# Mutating a minibinder against a DUF2470 domain

The surface covered by this binder is a largely helical face of a DUF2470 domain-containing protein from Salinibacterium, where aromatic and aliphatic side chains lie among polar and charged ones. The 92-residue minibinder met it with its second and third helices. All structures and outcomes here were computed, not measured, with each effect judged by comparing predicted interfaces.

Target sequence: MSTFSDDVVTAITNYMNTSQPGITLQIVRALGGVADAESATMTSFDEKRAVFTATVAGQESRVEVPWSHELHSRDEVRADLFLLYERATAAQGN

Starting binder: SDEQRLYRMLKKLVRMLRRKIRMAEEGKVEDVEAFSKNVSSMFEFLLSMIMRLMFKTEDKKLKKELKRLMKELKEVMTRFWDVMEKADAKKQ

Backbone model:
């Protein structure tokens, strides 16, 4: 049923959370609709969307950000995360 | 011009980031956490500045050069991702 193995989901979410927490937060703020998020973690994804947890003043909420299209591979997920970051940067960038 | 000067600086910084990542690929980084934070910060700065200049400039040739620089930055960050996944796997 799942397009992506648990190993792939774990590897990608771990990278985003440990190596790219700033990018993760910007995606949640600009594209996830939680402009005042103080922190964010990527928790999962499937072929249609990335899933995050955002924290505002100690309160956690679930945030979903759709991919640009339905994704079918690890490489596509990585490329689309970069695309989401570009969009987030453009939306908040000046 | 100021835009050409900024472009040359951004290009040098992207190439410096590439060299830093190549060193990590060769196992020459001692403090992986500091390396990761430094590279992530450089990437955020470079993406923002390249996009700002690309949006702002009316010079079509410069805009084309900035698009190529963005493509280079994406390649460099894919290599960083590979390095960090490998480093994380070793911690397991």

Each design mutated the parent sequence, meaning the best binder up to that point.

## 1. S36R, S40K, F43Y and R52Y

On binder helix 2, Ser40 hydrogen-bonded to target Gln20, and Phe43 lay against target Ile23, Phe82 and Tyr85. Ser36 and Arg52 only grazed the target. The design underperformed badly in silico, with no reliable placement. Longer, positively charged side chains may have crowded the Gln20 region, but no single mutation could be blamed.

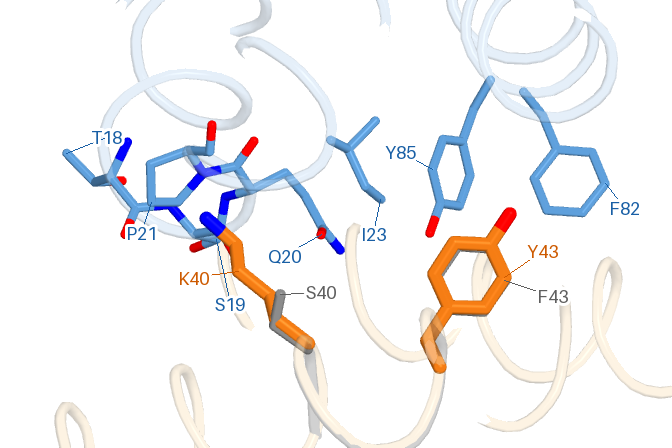
F43Y and S40K laid onto the parent's pose near target Gln20, Ile23, Phe82 and Tyr85, with old side chains gray, new ones orange and target residues blue. Here and below, any dashes link polar atoms that lie close in one sampled model; the discussion ignores those that don't recur across predictions.

## 2. F43R, R52K, K74V and F80E

Besides Phe43 and the peripheral Arg52, this changed two helix 3 residues: Lys74, which touched target Phe82 and formed a salt bridge with Glu86, and Phe80, which rested on target Tyr15 and Ser19. It came out far behind in the prediction and found no dependable pose. Replacing two aromatic rings with charges while removing a salt bridge plausibly cost too much.

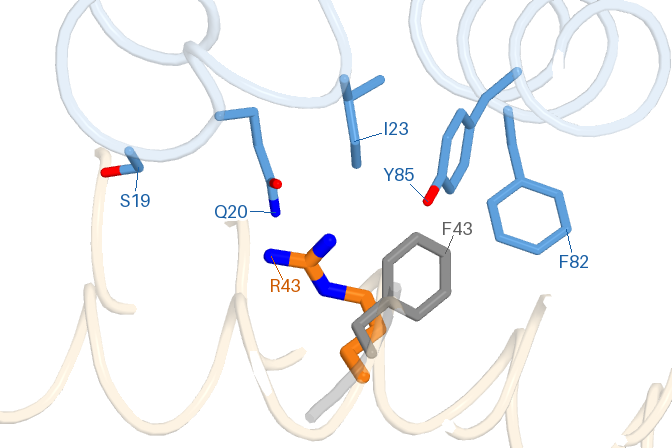
F43R laid onto the parent's pose beside target Ile23, Phe82 and Tyr85.

## 3. L47Y, F80Y, D82S and M84G

Binder Leu47 sat against target Tyr85, Glu86 and Thr89. Phe80 and Met84 both contacted target Tyr15, and Asp82 paired with target Arg78. The variant fell well behind in the prediction, its position unresolved. Serine cannot form that salt bridge, and glycine both removes packing and tends to destabilize helices; either could have contributed.

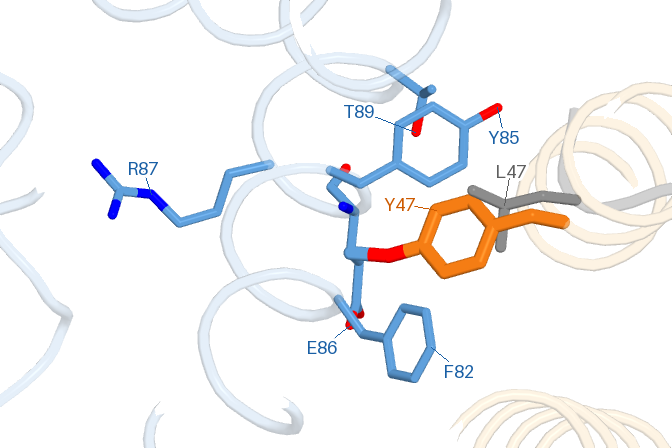
L47Y near target Tyr85, Glu86 and Thr89.

## 4. F43I, E44P, W81A and D88L

Binder Trp81 nestled among target Ile12, Tyr15, Arg78 and Leu81, while Phe43 covered the patch around target Ile23. Glu44 and Asp88 made only glancing contacts. In silico, this design greatly underperformed.

Ala81 kept only target Tyr15, and Ile43 merely brushed Gln20 and Ile23. Leu88 gained packing against target Asn14 and Thr18, but the Gln20 hydrogen bond and Glu86 salt bridge disappeared. Smaller side chains probably left gaps, and proline may have distorted helix 2.

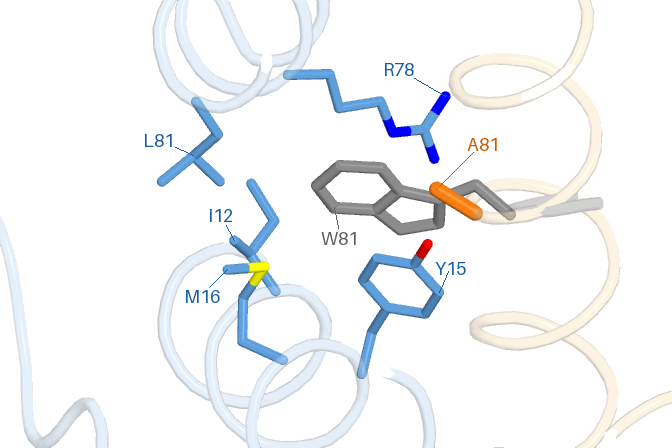
W81A among target Ile12, Tyr15, Met16, Arg78 and Leu81.

## 5. M51Y, R52Q, K74E and M84H

Binder Met51 lay across target Glu86, Thr89 and Ala90, and its neighbor Arg52 skimmed target Asn94. Lys74 paired with target Glu86, and Met84 touched Tyr15. The prediction put the variant far behind, without a trustworthy complex. A glutamate facing target Glu86 should turn attraction into repulsion, though that effect was not isolated.

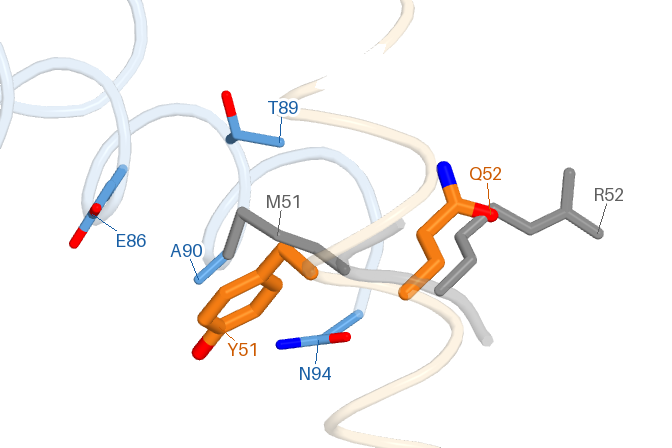
M51Y and R52Q beside target Glu86, Thr89, Ala90 and Asn94.

## 6. L47I, R52K, K74R and F80Y

These conservative swaps involved binder Leu47 beside target Tyr85, Arg52 near Asn94, Lys74 opposite Glu86 and Phe80 against Tyr15. Together they underperformed by a wide margin in silico, and the binder could not be placed with confidence. The contacts offered no explanation, although isoleucine's branching or arginine's bulk might have mattered.

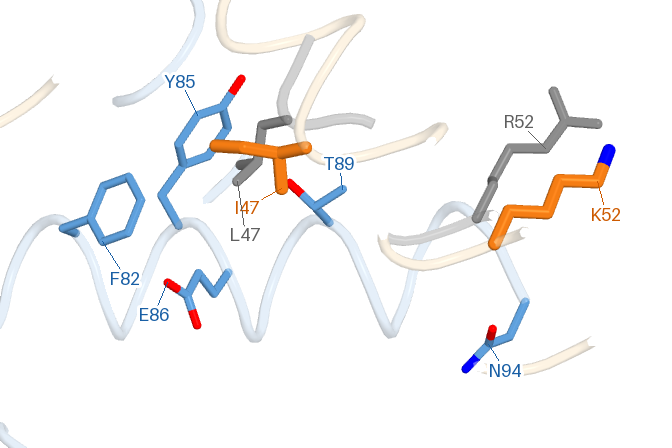
L47I and R52K with target Tyr85, Glu86, Thr89 and Asn94.

## 7. S40N, L47M, M51V and D82E

Binder Ser40 bonded to target Gln20, Leu47 and Met51 shared the stretch around target Glu86 and Thr89, and Asp82 paired with target Arg78. This design came out ahead in the prediction and became the parent sequence, carrying all four mutations forward.

Asn40 kept target Gln20 and added a hydrogen bond to the Ser19 backbone. Met47 preserved leucine's contacts, Val51 retained target Thr89 and Ala90, and Glu82 maintained the salt bridge. Elsewhere, binder Met70 reached target Glu86 and Trp81 added target Met16 and Phe82, while Phe80 loosened and Thr78 lost a backbone hydrogen bond to target Arg78. The added bond and better-seated tryptophan may explain the gain, but the credit belongs to the set.

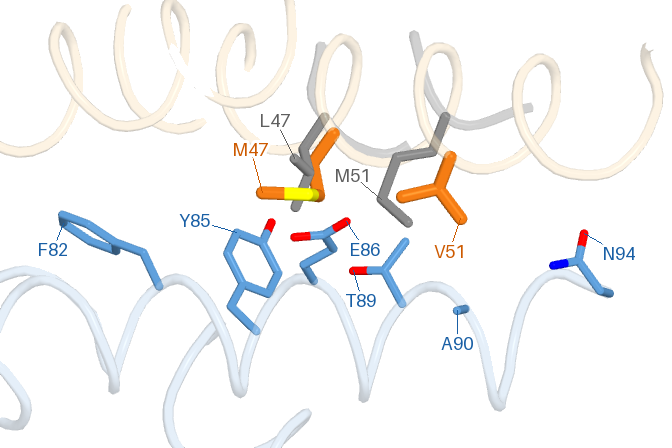
L47M and M51V against target Tyr85, Glu86, Thr89 and Ala90.

## 8. M77F

Met77, on binder helix 3, leaned on target Phe82 and Tyr85. The variant came out about level in the prediction, so the parent sequence stayed.

Phe77 contacted target Ile23 and Phe82, and binder Met47, Met70 and Leu73 also closed on Phe82. However, Trp81 lost that ring and Lys74 lost its salt bridge to target Glu86. The gains and losses apparently cancelled.

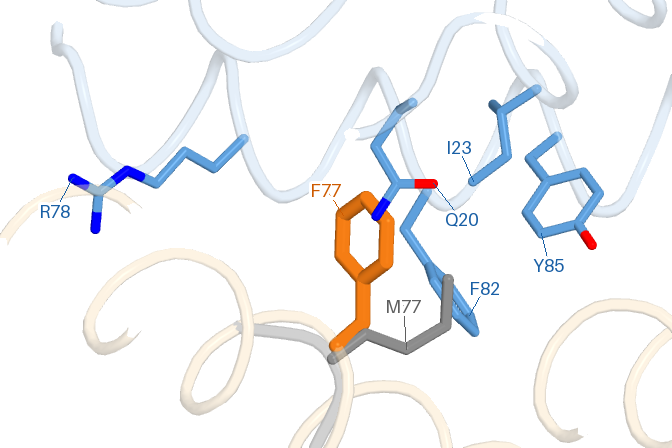
M77F among target Ile23, Phe82 and Tyr85.

## 9. M70Q

Binder Met70, on helix 3, rested against target Glu86. With glutamine there, the design underperformed severely in silico and had no credible pose. The two residues are similar in length, so methionine's nonpolar character probably mattered, perhaps for covering the glutamate's aliphatic stem. That contact alone hardly explains so large a drop.

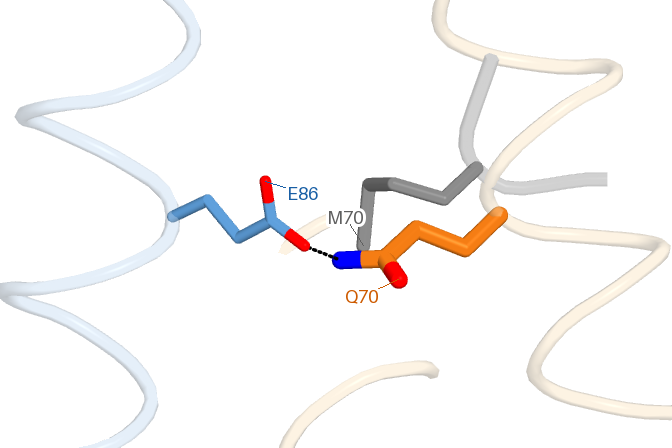
M70Q beside target Glu86.

## 10. W81A

In the parent sequence, Trp81 contacted target Ile12, Tyr15, Met16, Arg78, Leu81 and Phe82. Alanine left the design far behind in the prediction, with no convincing placement. This isolated a mutation from design 4 and suggested that the indole is an anchor, filling a largely hydrophobic pocket that a methyl group cannot.

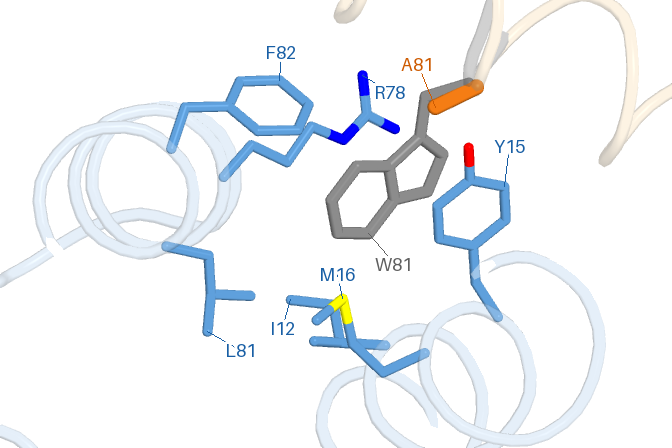
W81A laid onto the parent's pose among target Ile12, Tyr15, Met16, Arg78, Leu81 and Phe82.

## 11. M70A

Here binder Met70, the neighbor of target Glu86, was shortened to alanine. The design underperformed in silico, though less than the glutamine variant.

Ala70 scarcely reached target Glu86, and binder Lys74 lost its packing against that residue too. Taken together, the variants suggest that shrinking this side chain sacrifices useful packing, while a long polar replacement is more disruptive.

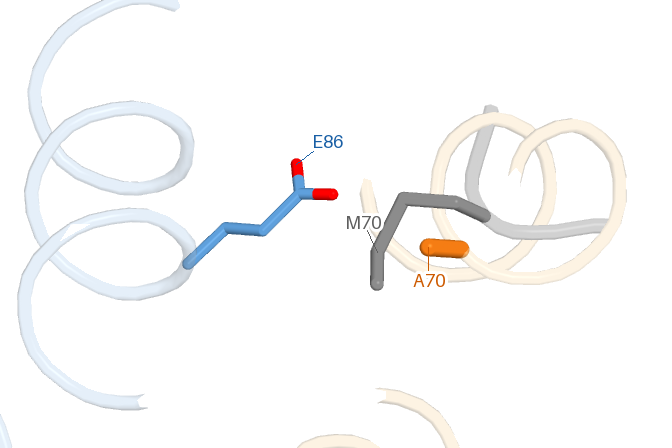
M70A beside target Glu86.

## 12. V51Q, M70F, F80Y and M84A

Binder Val51 covered target Thr89 and Ala90, and Met70 touched target Glu86. Met84 lay against target Tyr15, which Phe80 now only brushed. The combination came out a long way behind in the prediction, with its docking uncertain. A polar residue at 51, a rigid ring at 70 and lost packing at 84 were all possible causes.

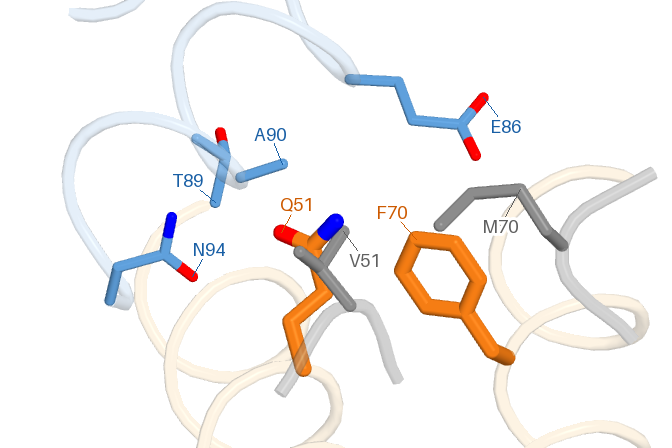
V51Q and M70F near target Glu86, Thr89 and Ala90.

## 13. S48D, K74N, M77F and D88Y

Binder Lys74 engaged target Phe82 and Glu86, and Met77 touched target Phe82 and Tyr85. Ser48 and Asp88 were marginal, near target Thr89 and Thr18 respectively. The result was a large underperformance in silico.

Asn74 and Phe77 contacted only target Phe82, while Asp48 and Tyr88 stayed peripheral. Binder side chains regrouped around target Phe82 much as in design 8. That design also lost the salt bridge yet held level, so this loss alone is an unlikely explanation. Phe77's missing contact with target Ile23, or the new charge at 48, may have contributed.

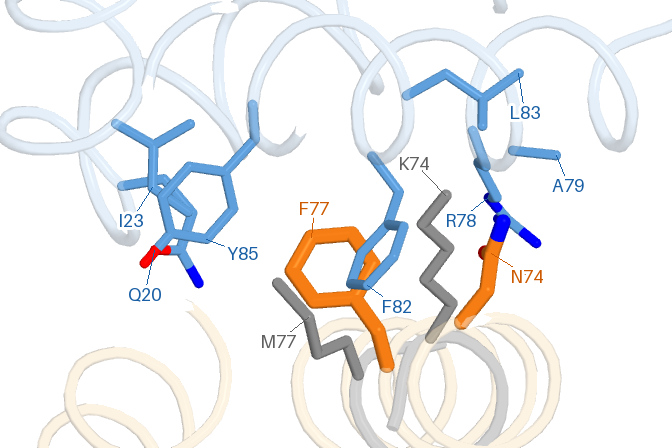
K74N and M77F near target Ile23, Phe82 and Tyr85.

## 14. F43W, F55Y, K74R and E82F

By now binder Phe43 only grazed target Tyr85, while Phe55 touched target Ala90. Lys74 and Glu82 formed the salt bridges to target Glu86 and Arg78. The prediction placed this design far behind and settled on no pose. Phenylalanine cannot pair with the arginine as glutamate did, and the other larger side chains may have caused crowding.

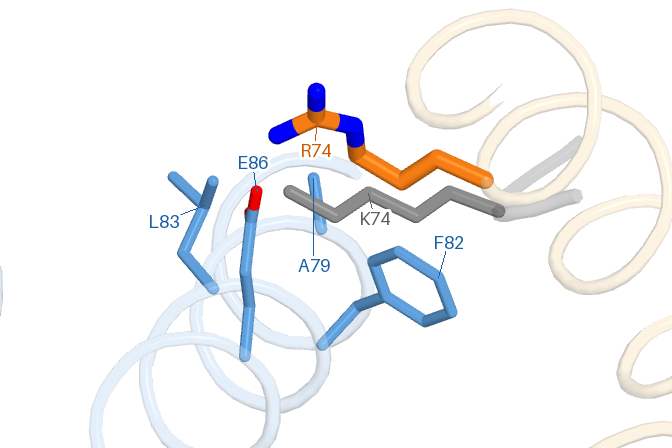
K74R near target Phe82, Leu83 and Glu86.

## 15. N40L, V51R, W81Y and E82Y

Binder Asn40 bonded to target Ser19 and Gln20, Val51 covered Thr89 and Ala90, Trp81 filled the pocket by Tyr15, and Glu82 paired with Arg78. The variant underperformed heavily in silico and could not be reliably positioned. Losing hydrogen bonds and a salt bridge while shrinking the anchor probably all counted, though their shares are unknown.

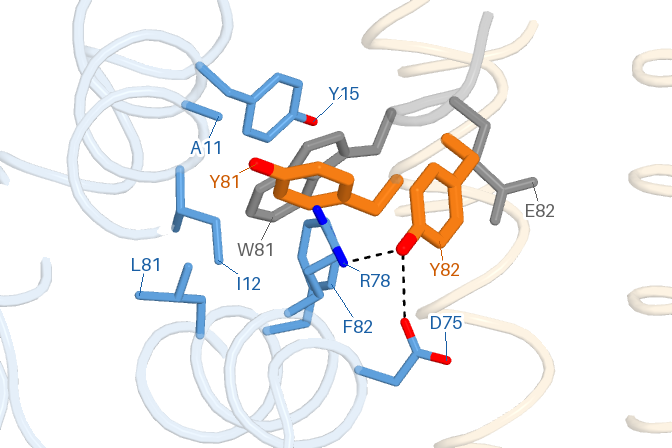
W81Y and E82Y near target Ile12, Tyr15, Arg78, Leu81 and Phe82.

## 16. F80Y

Binder Phe80 made only light contact with target Tyr15 and Gln20. With tyrosine there, the design outperformed the parent sequence in silico, and the mutation was kept.

Tyr80 made the same light contacts, and binder Phe55 lost its packing against target Ala90, so the contacts do not explain the gain. A hydroxyl may simply suit this partly polar edge. F80Y had also appeared in designs 3, 6 and 12, a reminder that a losing combination says little about each member.

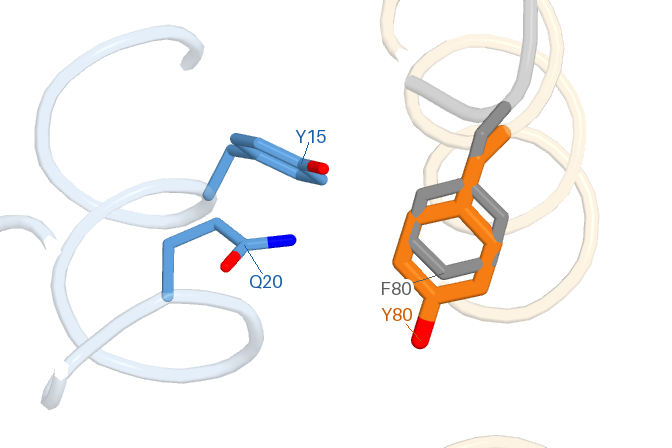
F80Y beside target Tyr15 and Gln20.

## What this target asks of a binder

The best design overall was design 16, carrying S40N, L47M, M51V, F80Y and D82E. It came out far ahead of the starting binder in the prediction, with a confidently modelled interface.

Final binder: SDEQRLYRMLKKLVRMLRRKIRMAEEGKVEDVEAFSKNVNSMFEFLMSMIVRLMFKTEDKKLKKELKRLMKELKEVMTRYWEVMEKADAKKQ

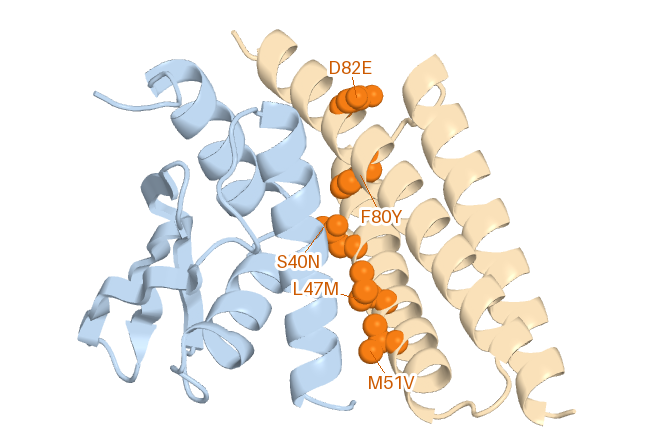
The final complex, with the target pale blue, the binder pale orange and side chains that differ from the start as orange spheres.

The predictions favor tryptophan at binder position 81, in the pocket formed by target Ile12, Tyr15, Met16, Arg78, Leu81 and Phe82, and methionine at 70, against target Glu86. Single mutations supported both, as they did tyrosine over phenylalanine at 80. Position 77 accepted methionine or phenylalanine against target Phe82.

Other preferences rest on contacts and grouped mutations. The favored binder placed nonpolar Met47 and Val51 along the target helix from Tyr85 to Ala90, and Met84 on target Tyr15. Around that packing, Asn40 hydrogen-bonded to target Ser19 and Gln20, Lys74 paired with target Glu86, and Glu82 paired with target Arg78.

The predictions argue most directly against truncating the tryptophan and against making position 70 small or polar. More tentatively, they disfavor putting charges on hydrophobic patches, removing or reversing complementary charges, and introducing proline or glycine into the contacting helices.